# A nanobody against a Mogibacterium YlxR family protein

On the YlxR family protein from Mogibacterium, the nanobody covered a surface assembled from a loop near the N-terminus, a short strand and helix, a central loop and the C-terminal helix with its tail. The site mixed hydrophobic side chains with basic and acidic ones.

Target sequence: MKDRRTPMRRCIGCRESFPQNQLIRLTLHDEAIHVDRDGKSPGRGVYLCKNPECIEKARKSRAFQRNYKREIKMEITDAAFDEASAFVKEVVNGEEGI

Starting nanobody (VHH): QVQLVESGGGSVQAGGSLRLSCAASGSLFGELTKAWFRQAPGKGREGVAVIWGDPYYADAVKGRFTISQDNAKNTLYLQMNSLKPEDTAMYYCAAAVFVRSPSRIYNEKNYNYWGQGTQVTVSS

In silico complex, binder last:
């Protein structure tokens, strides 16, 4: 189907739906969860709003474990939430990695 | 900070066309909600066109204006065709980290970054 609309995805923090490109995409692969900056990371994507409130909601609710339906070590999920928080700061500041 | 600089404004006769550009600093422009607002003399600032996933347009400009972006160049565009004297305004580029709903995309209070504006004047 030639759909000109950006797909809608649900944030795992607030559980509301948004256009995919308005959200942070993260994937689980190689036993780690990382922010997918270019849309090309392998694995099923999960999505978070670009704000700290949704990231913390997802952390407190163990959202990665629920959405991937598997046991994931807390150091892996905490690292992913920290990476997501750092990404939001980069976007707010307009500077990659600083 | 994200910095935004508009260009491409000017004077044109009714029925004419102009293309506005907004150059942005920073490598993450593609992650932002991006919009054009305008302010006519003595009036409030109003949303004109927004990229919130897909493009959205105020009713007054639908079919005449096209918003687009080139993320490789960190640039937002507004192609304005069939211009009317009512389109005369200062045009602003704006960006937001996140806008929660489509009902809020035209509300200037949700936008964190603003350019200084470029004047568009349409003569009868």
């Amino acid at each position: 189907m030639k759909d000109r609309r950006t797909p809608m995805r649900r944030c795992i923090g607030c559980r509301e739906s948004f256009p995919q490109n308005q959200l942070i995409r993260l994937t689980l692969h190689d036993e780690a969860i990382h922010v997918d900056r270019d849309g090309k990371s392998p694995g099923r994507g999960v999505y978070l709003c670009k704000n700290p409130e949704c990231i913390e909601k997802a952390r407190k609710s163990r959202a990665f474990q629920r959405n991937y339906k598997r046991e994931i070590k807390m150091e892996i999920t905490d690292a992913a939430f920290d990476e997501a928080s750092a990404f939001v700061k980069e976007v707010v500041n307009g500077e990659e990695g600083i | 900070q994200v910095q935004l600089v508009e260009s491409g404004g000017g004077s044109v006769q009714a029925g004419g066309s102009l293309r506005l550009s907004c150059a942005a600093s920073g490598s993450l422009f593609g992650e932002l909600t991006k919009a054009w607002f305008r302010q006519a003399p003595g009036k409030g600032r109003e949303g004109v066109a927004v990229i919130w996933g897909d493009p959205y347009y105020a009713d007054a400009v639908k079919g005449r204006f096209t918003i687009s972006q080139d993320n490789a160049k960190n640039t937002l565009y507004l192609q304005m065709n069939s211009l009317k004297p009512e389109d005369t305004a200062m045009y602003y580029c704006a960006a937001a980290v996140f806008v929660r709903s489509p009902s809020r995309i035209y509300n200037e209070k949700n936008y964190n970054y603003w350019g200084q504006g470029t004047q568009v004047t349409v003569s009868s």

Numbering runs sequentially along each chain and follows no antibody scheme. Every structure was predicted, and every verdict on binding was computed from those models, not measured. Each variant was built on and compared with the incumbent, the best design up to that point. Replacements always refer to the binder.

## 1. p.Leu32Ile/p.Gly53Asp

In CDR1, Leu32 rested against target Val91, while the backbone of CDR2 Gly53 hydrogen-bonded to target Thr6. The pair was predicted to destabilize the complex severely. No reliable binding mode emerged. An aspartate may have crowded the space that glycine left open, though the branched isoleucine could also have contributed.

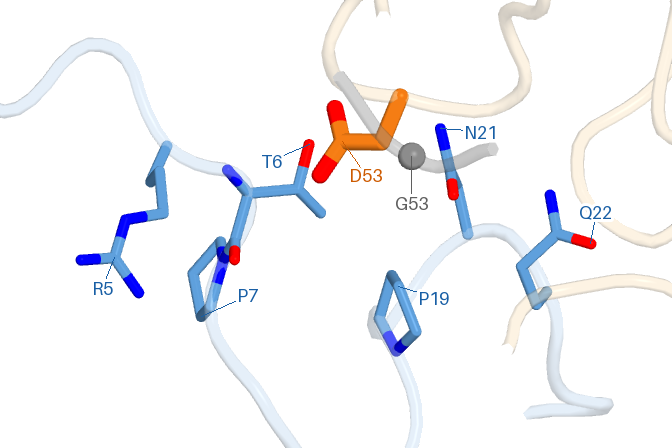
p.Gly53Asp laid onto the incumbent's pose near target Thr6, Pro19 and Asn21, with the old side chain gray, the new one orange and target residues blue. Only one of the repeated predictions is pictured each time, with dashes for its possible hydrogen bonds; the text follows the consensus of the predictions, so the two can differ.

## 2. p.Phe98Asn/p.Arg100Leu

CDR3 Phe98 nestled among target Phe18, Gln22, Leu23 and Cys49. Arg100 lay against target Phe18 and formed a salt bridge with Glu16. Replacing both was predicted to destabilize the complex, and the pose became uncertain. A small polar amide was probably a poor substitute for a ring in that largely hydrophobic patch.

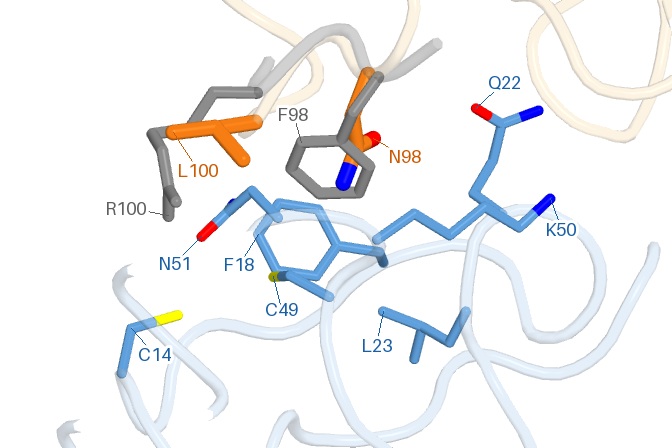
p.Phe98Asn/p.Arg100Leu beside target Phe18, Gln22, Leu23 and Cys49.

## 3. p.Arg100Leu/p.Tyr113Thr

Arg100, the partner of target Glu16, was changed along with CDR3 Tyr113, which hydrogen-bonded to the backbone of target Val92. The prediction was a less stable complex, with no dependable docking. Leucine cannot form a salt bridge, and threonine was probably too short to reach Val92.

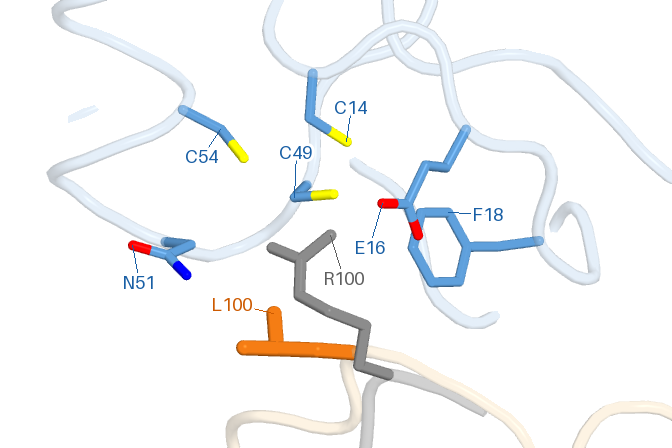
p.Arg100Leu near target Glu16 and Phe18.

## 4. p.Gly26Arg/p.Trp52Arg/p.Asp54Glu/p.Tyr113Leu

Gly26 only grazed target Gly94. CDR2 Trp52 covered target Pro19 and Gln22, Asp54 lay against Arg5 and hydrogen-bonded to Thr6, and Tyr113 bonded to the Val92 backbone. Together the replacements were predicted to destabilize the complex greatly. The binder could not be placed reliably, and with several anchors disturbed, no single loss could be blamed.

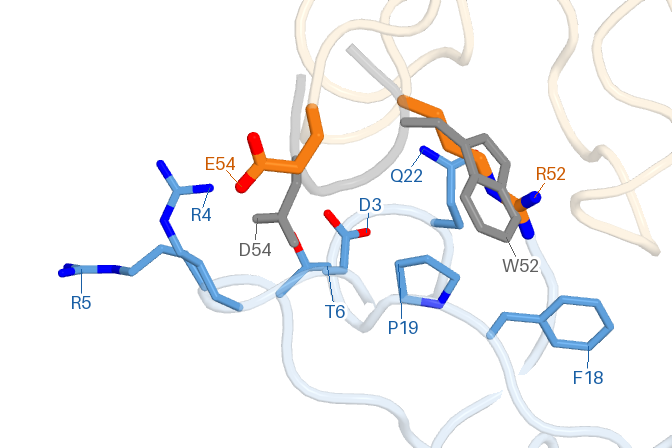
p.Asp54Glu/p.Trp52Arg near target Arg5, Thr6, Pro19 and Gln22.

## 5. p.Leu28Arg/p.Phe29Ile

CDR1 Leu28 leaned on target Glu90 and Val91, whereas Phe29 had no persistent partner. Predicted stability was essentially unchanged, and the incumbent stayed. Arg28 came close to the like charge of target Arg37, and binder Glu31 stopped packing against Lys50. A new hydrogen bond from binder Ser27 to the target Val91 backbone may have compensated.

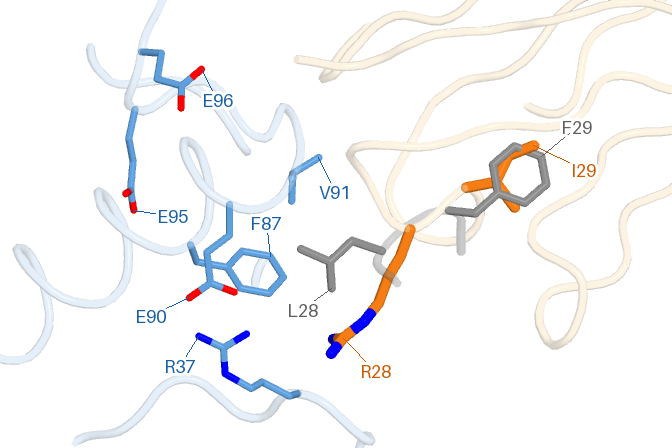
p.Leu28Arg/p.Phe29Ile near target Arg37, Glu90 and Val91.

## 6. p.Val97Phe/p.Arg100Met

CDR3 Val97 sat against target Val91 and Val92, and Arg100 reached Glu16 and Phe18. A large destabilization was predicted, without a trustworthy pose. The phenyl ring may have been too bulky beside the target's helix, although the salt bridge was sacrificed too.

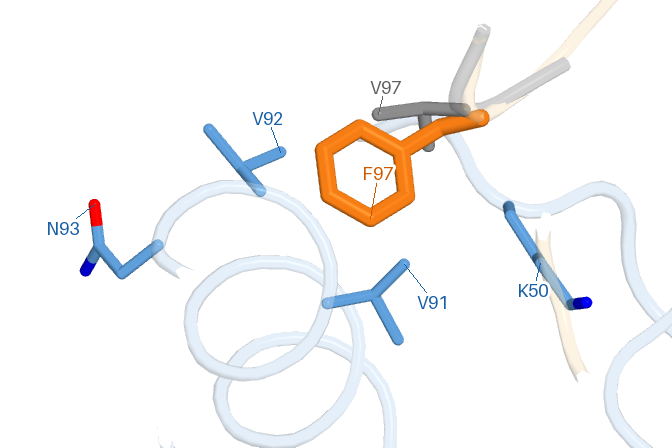
p.Val97Phe laid onto the incumbent's pose beside target Lys50, Val91 and Val92.

## 7. p.Trp52Met/p.Val97Tyr

Trp52 lay over target Pro19 and Gln22, and Val97 met Val91 and Val92. This combination was predicted to destabilize the complex strongly and left the binding mode unresolved. Methionine lacks the broad face of an indole, and an aromatic ring at position 97 may again have lacked room.

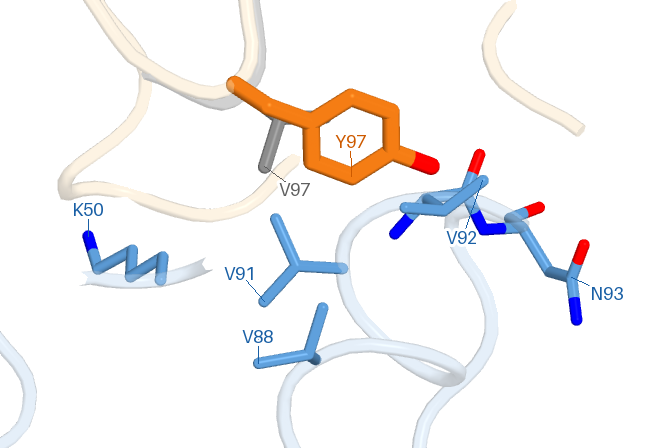
p.Val97Tyr laid onto the incumbent's pose beside target Val88, Val91 and Val92.

## 8. p.Ser27Asp/p.Val97Ile

Ser27 brushed target Gly94 and Glu96, while Val97 touched Val91 and Val92. The complex was predicted to lose stability, and no convincing pose was found. Aspartate might have been repelled by the target's acidic tail, or even one extra carbon at position 97 might have been unwelcome.

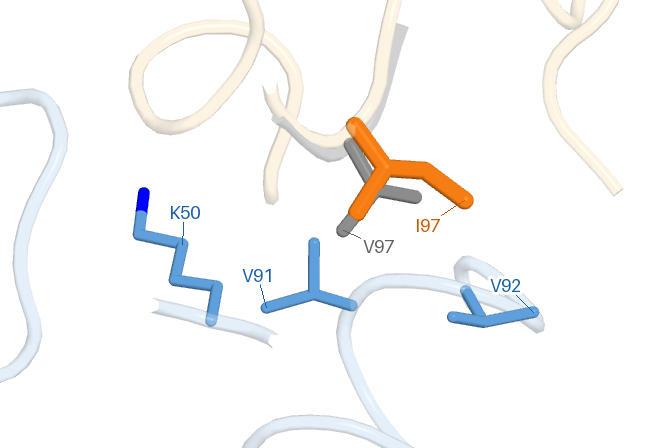
p.Val97Ile beside target Lys50, Val91 and Val92.

## 9. p.Glu31Arg/p.Trp52Tyr

CDR1 Glu31 held target Lys50 through a salt bridge and a backbone hydrogen bond, and lay against Lys50, Phe87 and Val91. Trp52 covered target Pro19 and Gln22. Destabilization was predicted, with the docking uncertain. A positive charge probably sat badly near target Lys50 and Arg37, and tyrosine offered less surface than tryptophan.

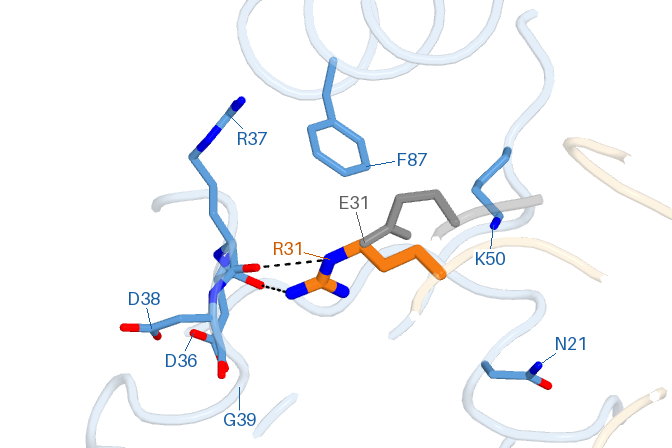
p.Glu31Arg near target Arg37, Lys50 and Phe87.

## 10. p.Glu31Tyr/p.Tyr56His

Glu31, salt-bridged to target Lys50 beside Phe87 and Val91, was replaced together with CDR2 Tyr56, which made no lasting contact. This variant was predicted to stabilize the complex and became the incumbent.

Tyr31 kept the backbone bond to target Lys50, lay against Phe87 and Val91, and added a hydrogen bond to the Arg37 backbone. His56 stayed clear of the target. A ring plausibly suited this hydrophobic surface better than a carboxylate, although the two replacements were not separated.

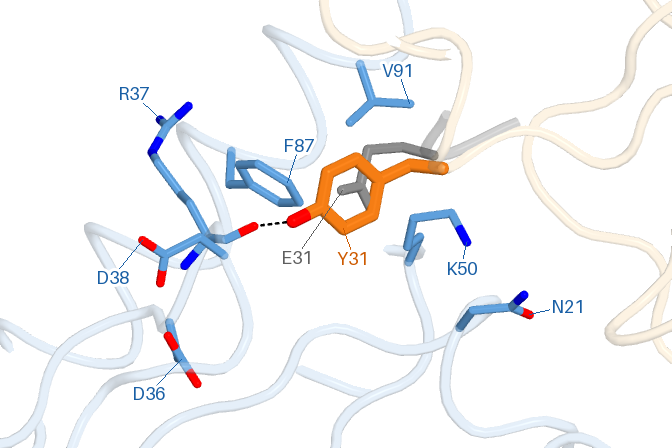
p.Glu31Tyr among target Arg37, Lys50, Phe87 and Val91.

## 11. p.Lys34Val/p.Arg100His/p.Pro102Glu/p.Lys109Glu

Of these residues, only Arg100 engaged the target consistently, at Glu16 and Phe18. The set was predicted to stabilize the complex, and all of it was carried forward.

His100 settled against target Asn51, and binder Trp52 gained contact with Phe18. The other new side chains made no stable contacts. The Glu16 salt bridge was evidently dispensable here. A more negative binder may have suited the target's basic patches, but the contacts did not reveal which replacement helped.

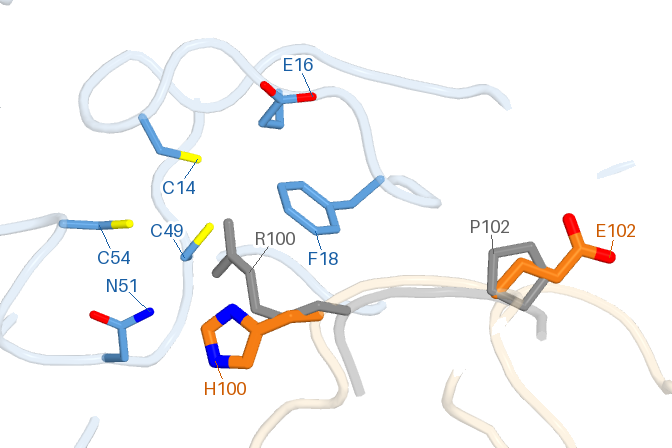
p.Arg100His/p.Pro102Glu near target Glu16, Phe18 and Asn51.

## 12. p.Tyr31Ser/p.Leu32Phe

Tyr31 spanned target Arg37, Lys50, Phe87 and Val91, and Leu32 also touched Val91. Changing both was predicted to destabilize the complex markedly. Ser31 retained only the backbone bond to target Lys50, while Phe32 still met Val91. Binder Trp52 lost target Gln22, and new contacts from Val97 to Lys50 and Val91 apparently could not make up for the missing ring.

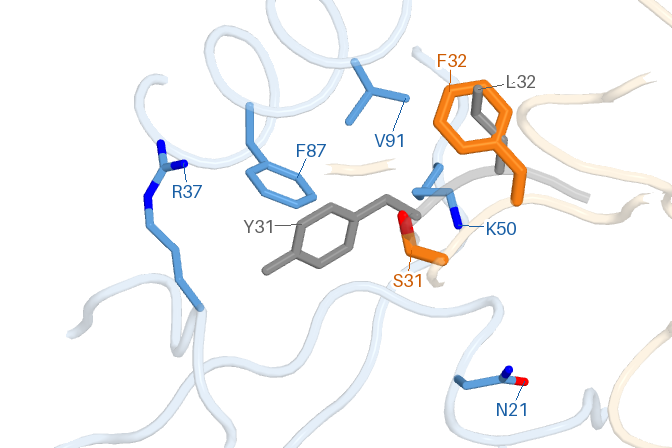
p.Tyr31Ser/p.Leu32Phe near target Lys50, Phe87 and Val91.

## 13. p.Leu28Gly/p.Gly53Leu/p.Phe98Ile/p.Tyr113Asn

Leu28 touched target Glu90, Val91 and Glu95, and Gly53 bonded to Thr6. Phe98 filled the target patch from Phe18 to Lys50, and Tyr113 bonded to the Val92 backbone. Predicted stability fell steeply, and no credible pose remained. The variant stripped bulk from contacting side chains while adding it at a glycine, so several causes were plausible.

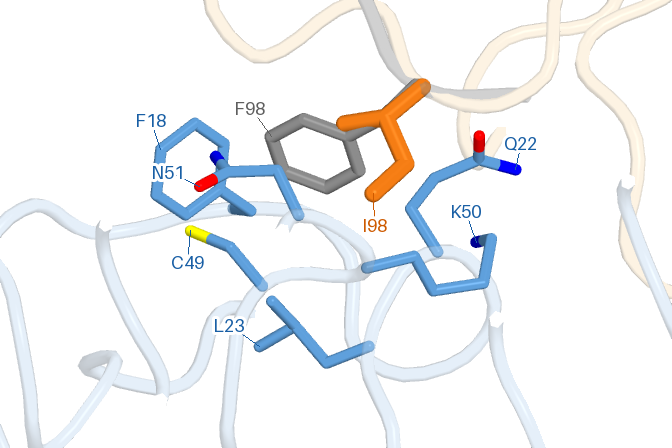
p.Phe98Ile laid onto the incumbent's pose among target Phe18, Leu23, Cys49 and Lys50.

## 14. p.Tyr31Ser/p.Thr33Val/p.Val97Leu/p.His100Arg

Tyr31 reached target Arg37, Lys50, Phe87 and Val91, and CDR1 Thr33 hydrogen-bonded to Gln22. Val97 touched target Val92, and His100 touched Asn51. The variant was predicted to destabilize the complex.

Ser31 kept target Lys50 and Val91, Val33 lost the hydrogen bond, and Arg100 merely skimmed Phe18. Leu97 spread across target Lys50, Val91 and Val92, and binder Val2 gained Val92. However, binder Trp52 and Phe98 both left target Phe18, and Phe98 traded Leu23 for Asn51. The gains near the C-terminal helix seemingly did not cover these losses.

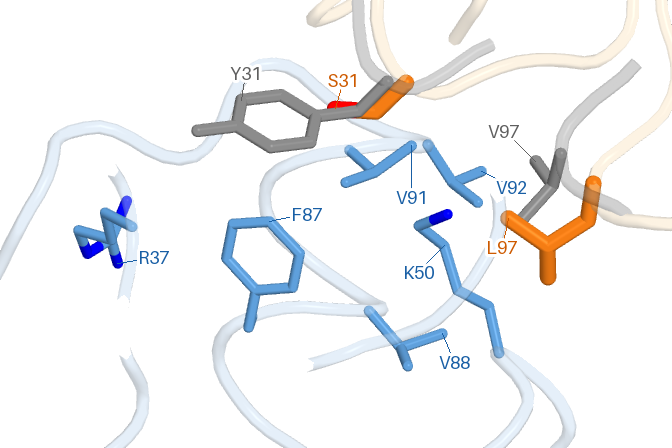
p.Tyr31Ser/p.Val97Leu near target Lys50, Phe87, Val91 and Val92.

## 15. p.Trp52Leu/p.Tyr113Leu

Trp52 covered target Phe18, Pro19 and Gln22, and Tyr113 bonded to the Val92 backbone. With leucine at both positions, a large loss of stability was predicted. Leu52 reached only target Gln22, and Leu113 made no regular contact. Binder Asp54 also lost a hydrogen bond to target Thr6, and Phe98 left Leu23, suggesting that the aromatic residues helped seat their neighbours.

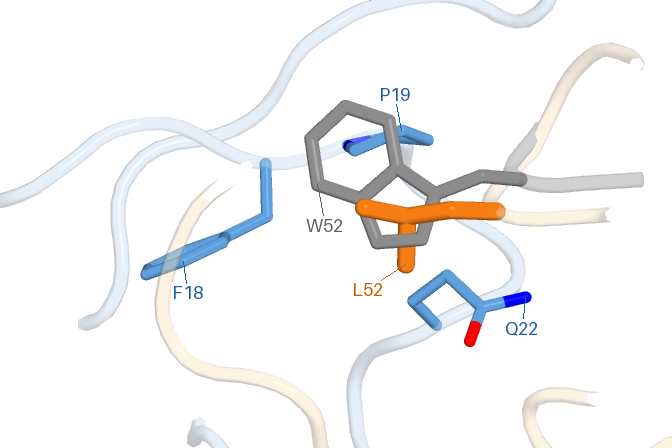
p.Trp52Leu beside target Phe18, Pro19 and Gln22.

## 16. p.Tyr31Glu/p.Gly53Asn/p.Asp54Arg/p.Tyr113Arg

Tyr31 bonded to target Arg37 and Lys50 beside Phe87 and Val91. Gly53 and Asp54 held target Thr6, Asp54 also met Arg5, and Tyr113 bonded to Val92. These replacements were predicted to destabilize the complex substantially.

Glu31 recovered its salt bridge to target Lys50, and Arg113 preserved the Val92 bond. Asn53 moved against target Pro19, while Arg54 only grazed Asp3 and Arg4. Losing the hold on Thr6 and bringing arginine to a basic segment were likely costs, as was removing the ring at position 31.

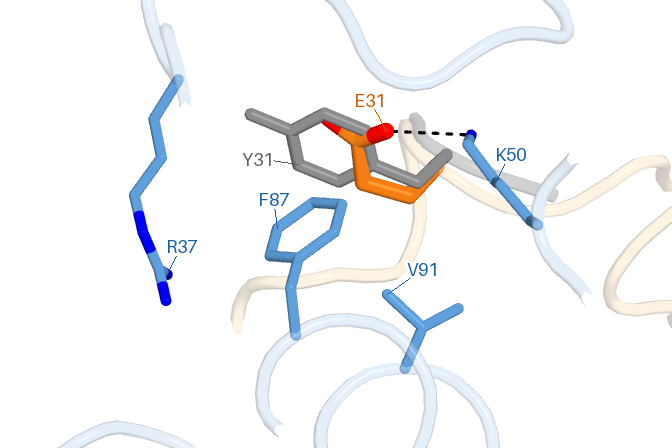
p.Tyr31Glu near target Arg37, Lys50, Phe87 and Val91.

## 17. p.Gly30Ser/p.Tyr31Phe

Gly30 had no regular partner. Tyr31 hydrogen-bonded to the target Arg37 backbone and to Lys50, and rested on Phe87 and Val91. The pair was predicted to stabilize the complex and became the incumbent.

Phe31 lay against target Arg37, Phe87 and Val91 and kept its backbone bond to Lys50, while binder Leu28 gained Glu96. The ring therefore seemed to matter more than the hydroxyl. Ser30 made no lasting contact but might have steadied the loop.

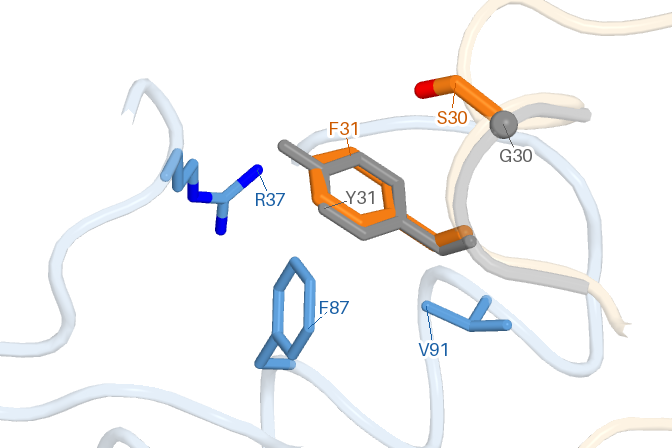
p.Tyr31Phe/p.Gly30Ser near target Arg37, Phe87 and Val91.

## 18. p.Phe98Tyr/p.His100Leu

Phe98 sat among target Phe18, Gln22, Leu23, Cys49 and Lys50, with His100 against Asn51. The result was a predicted destabilization. Tyr98 shifted to target Lys50, Asn51 and Pro52, binder Val99 took over part of the vacated patch, and Leu100 hardly reached Phe18. Binder Trp52 lost target Gln22, and Gly53 lost a backbone bond to Asn21. The patch may have had no room for a hydroxyl.

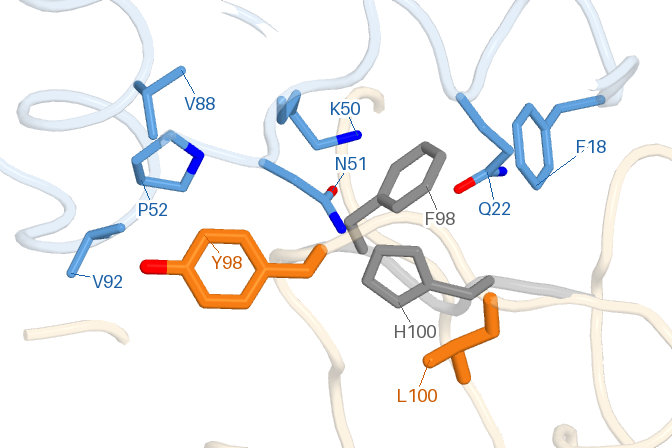
p.Phe98Tyr/p.His100Leu near target Phe18, Lys50, Asn51 and Pro52.

## 19. p.Ile51Thr/p.Phe98Glu

CDR2 Ile51 just skimmed target Gln22, while Phe98 occupied the patch around Phe18, Leu23 and Cys49. The pair was predicted to destabilize the complex sharply. Thr51 remained marginal. Glu98 left the patch to hydrogen-bond with target Asn51 and the Lys50 backbone, and binder His100 lost Asn51. Those polar bonds probably could not repay the lost hydrophobic burial.

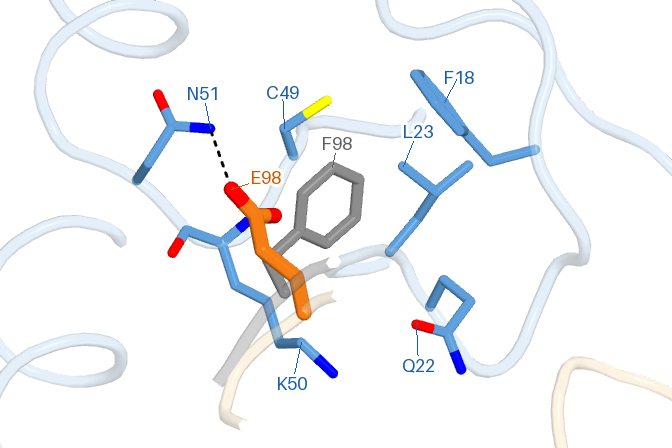
p.Ile51Thr's companion replacement, p.Phe98Glu, near target Phe18, Leu23, Lys50 and Asn51.

## What the predictions favor

The best design was variant 17, carrying p.Gly30Ser/p.Glu31Phe/p.Lys34Val/p.Tyr56His/p.Arg100His/p.Pro102Glu/p.Lys109Glu relative to the start. It was predicted to form a far more stable complex than the starting nanobody, although confidence in its interface was only moderate.

Final sequence: QVQLVESGGGSVQAGGSLRLSCAASGSLFSFLTVAWFRQAPGKGREGVAVIWGDPHYADAVKGRFTISQDNAKNTLYLQMNSLKPEDTAMYYCAAAVFVHSESRIYNEENYNYWGQGTQVTVSS

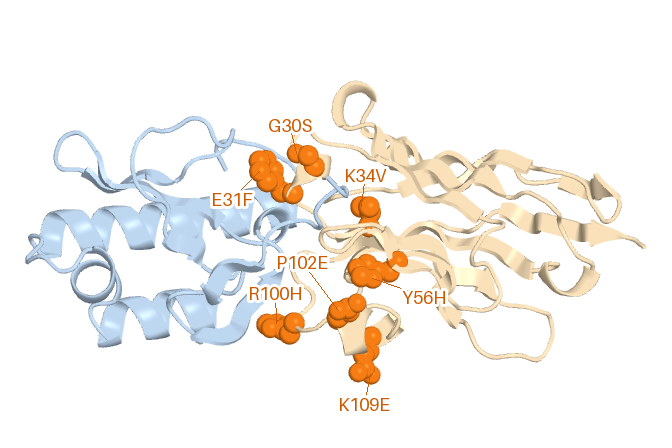
The final complex, with the target pale blue, the binder pale orange and side chains that differ from the start as orange spheres.

The predictions favored an aromatic residue from each CDR: Phe31 against target Arg37, Phe87 and Val91, Trp52 over Phe18, Pro19 and Gln22, and Phe98 in the patch lined by Phe18, Leu23 and Cys49. Around them, the models favored a compact Val97 beside target Lys50 and Val92, leucine at 32 against Val91, and histidine at 100 against Asn51. Binder position 28 appeared more tolerant.

The favored polar anchors were binder Thr33 to target Gln22, the Gly53 backbone to Asn21, Asp54 to Thr6, and Tyr113 and framework Gln1 to the backbone of Val92 and Asn93, respectively. Neither starting salt bridge had to be kept.

Since replacements always came in groups, the cautions are inferences. The predictions argued against shrinking the aromatic anchors, putting polar groups at 98, enlarging 53 or 97, and placing positive charge at 31 or 54, where the target is already basic.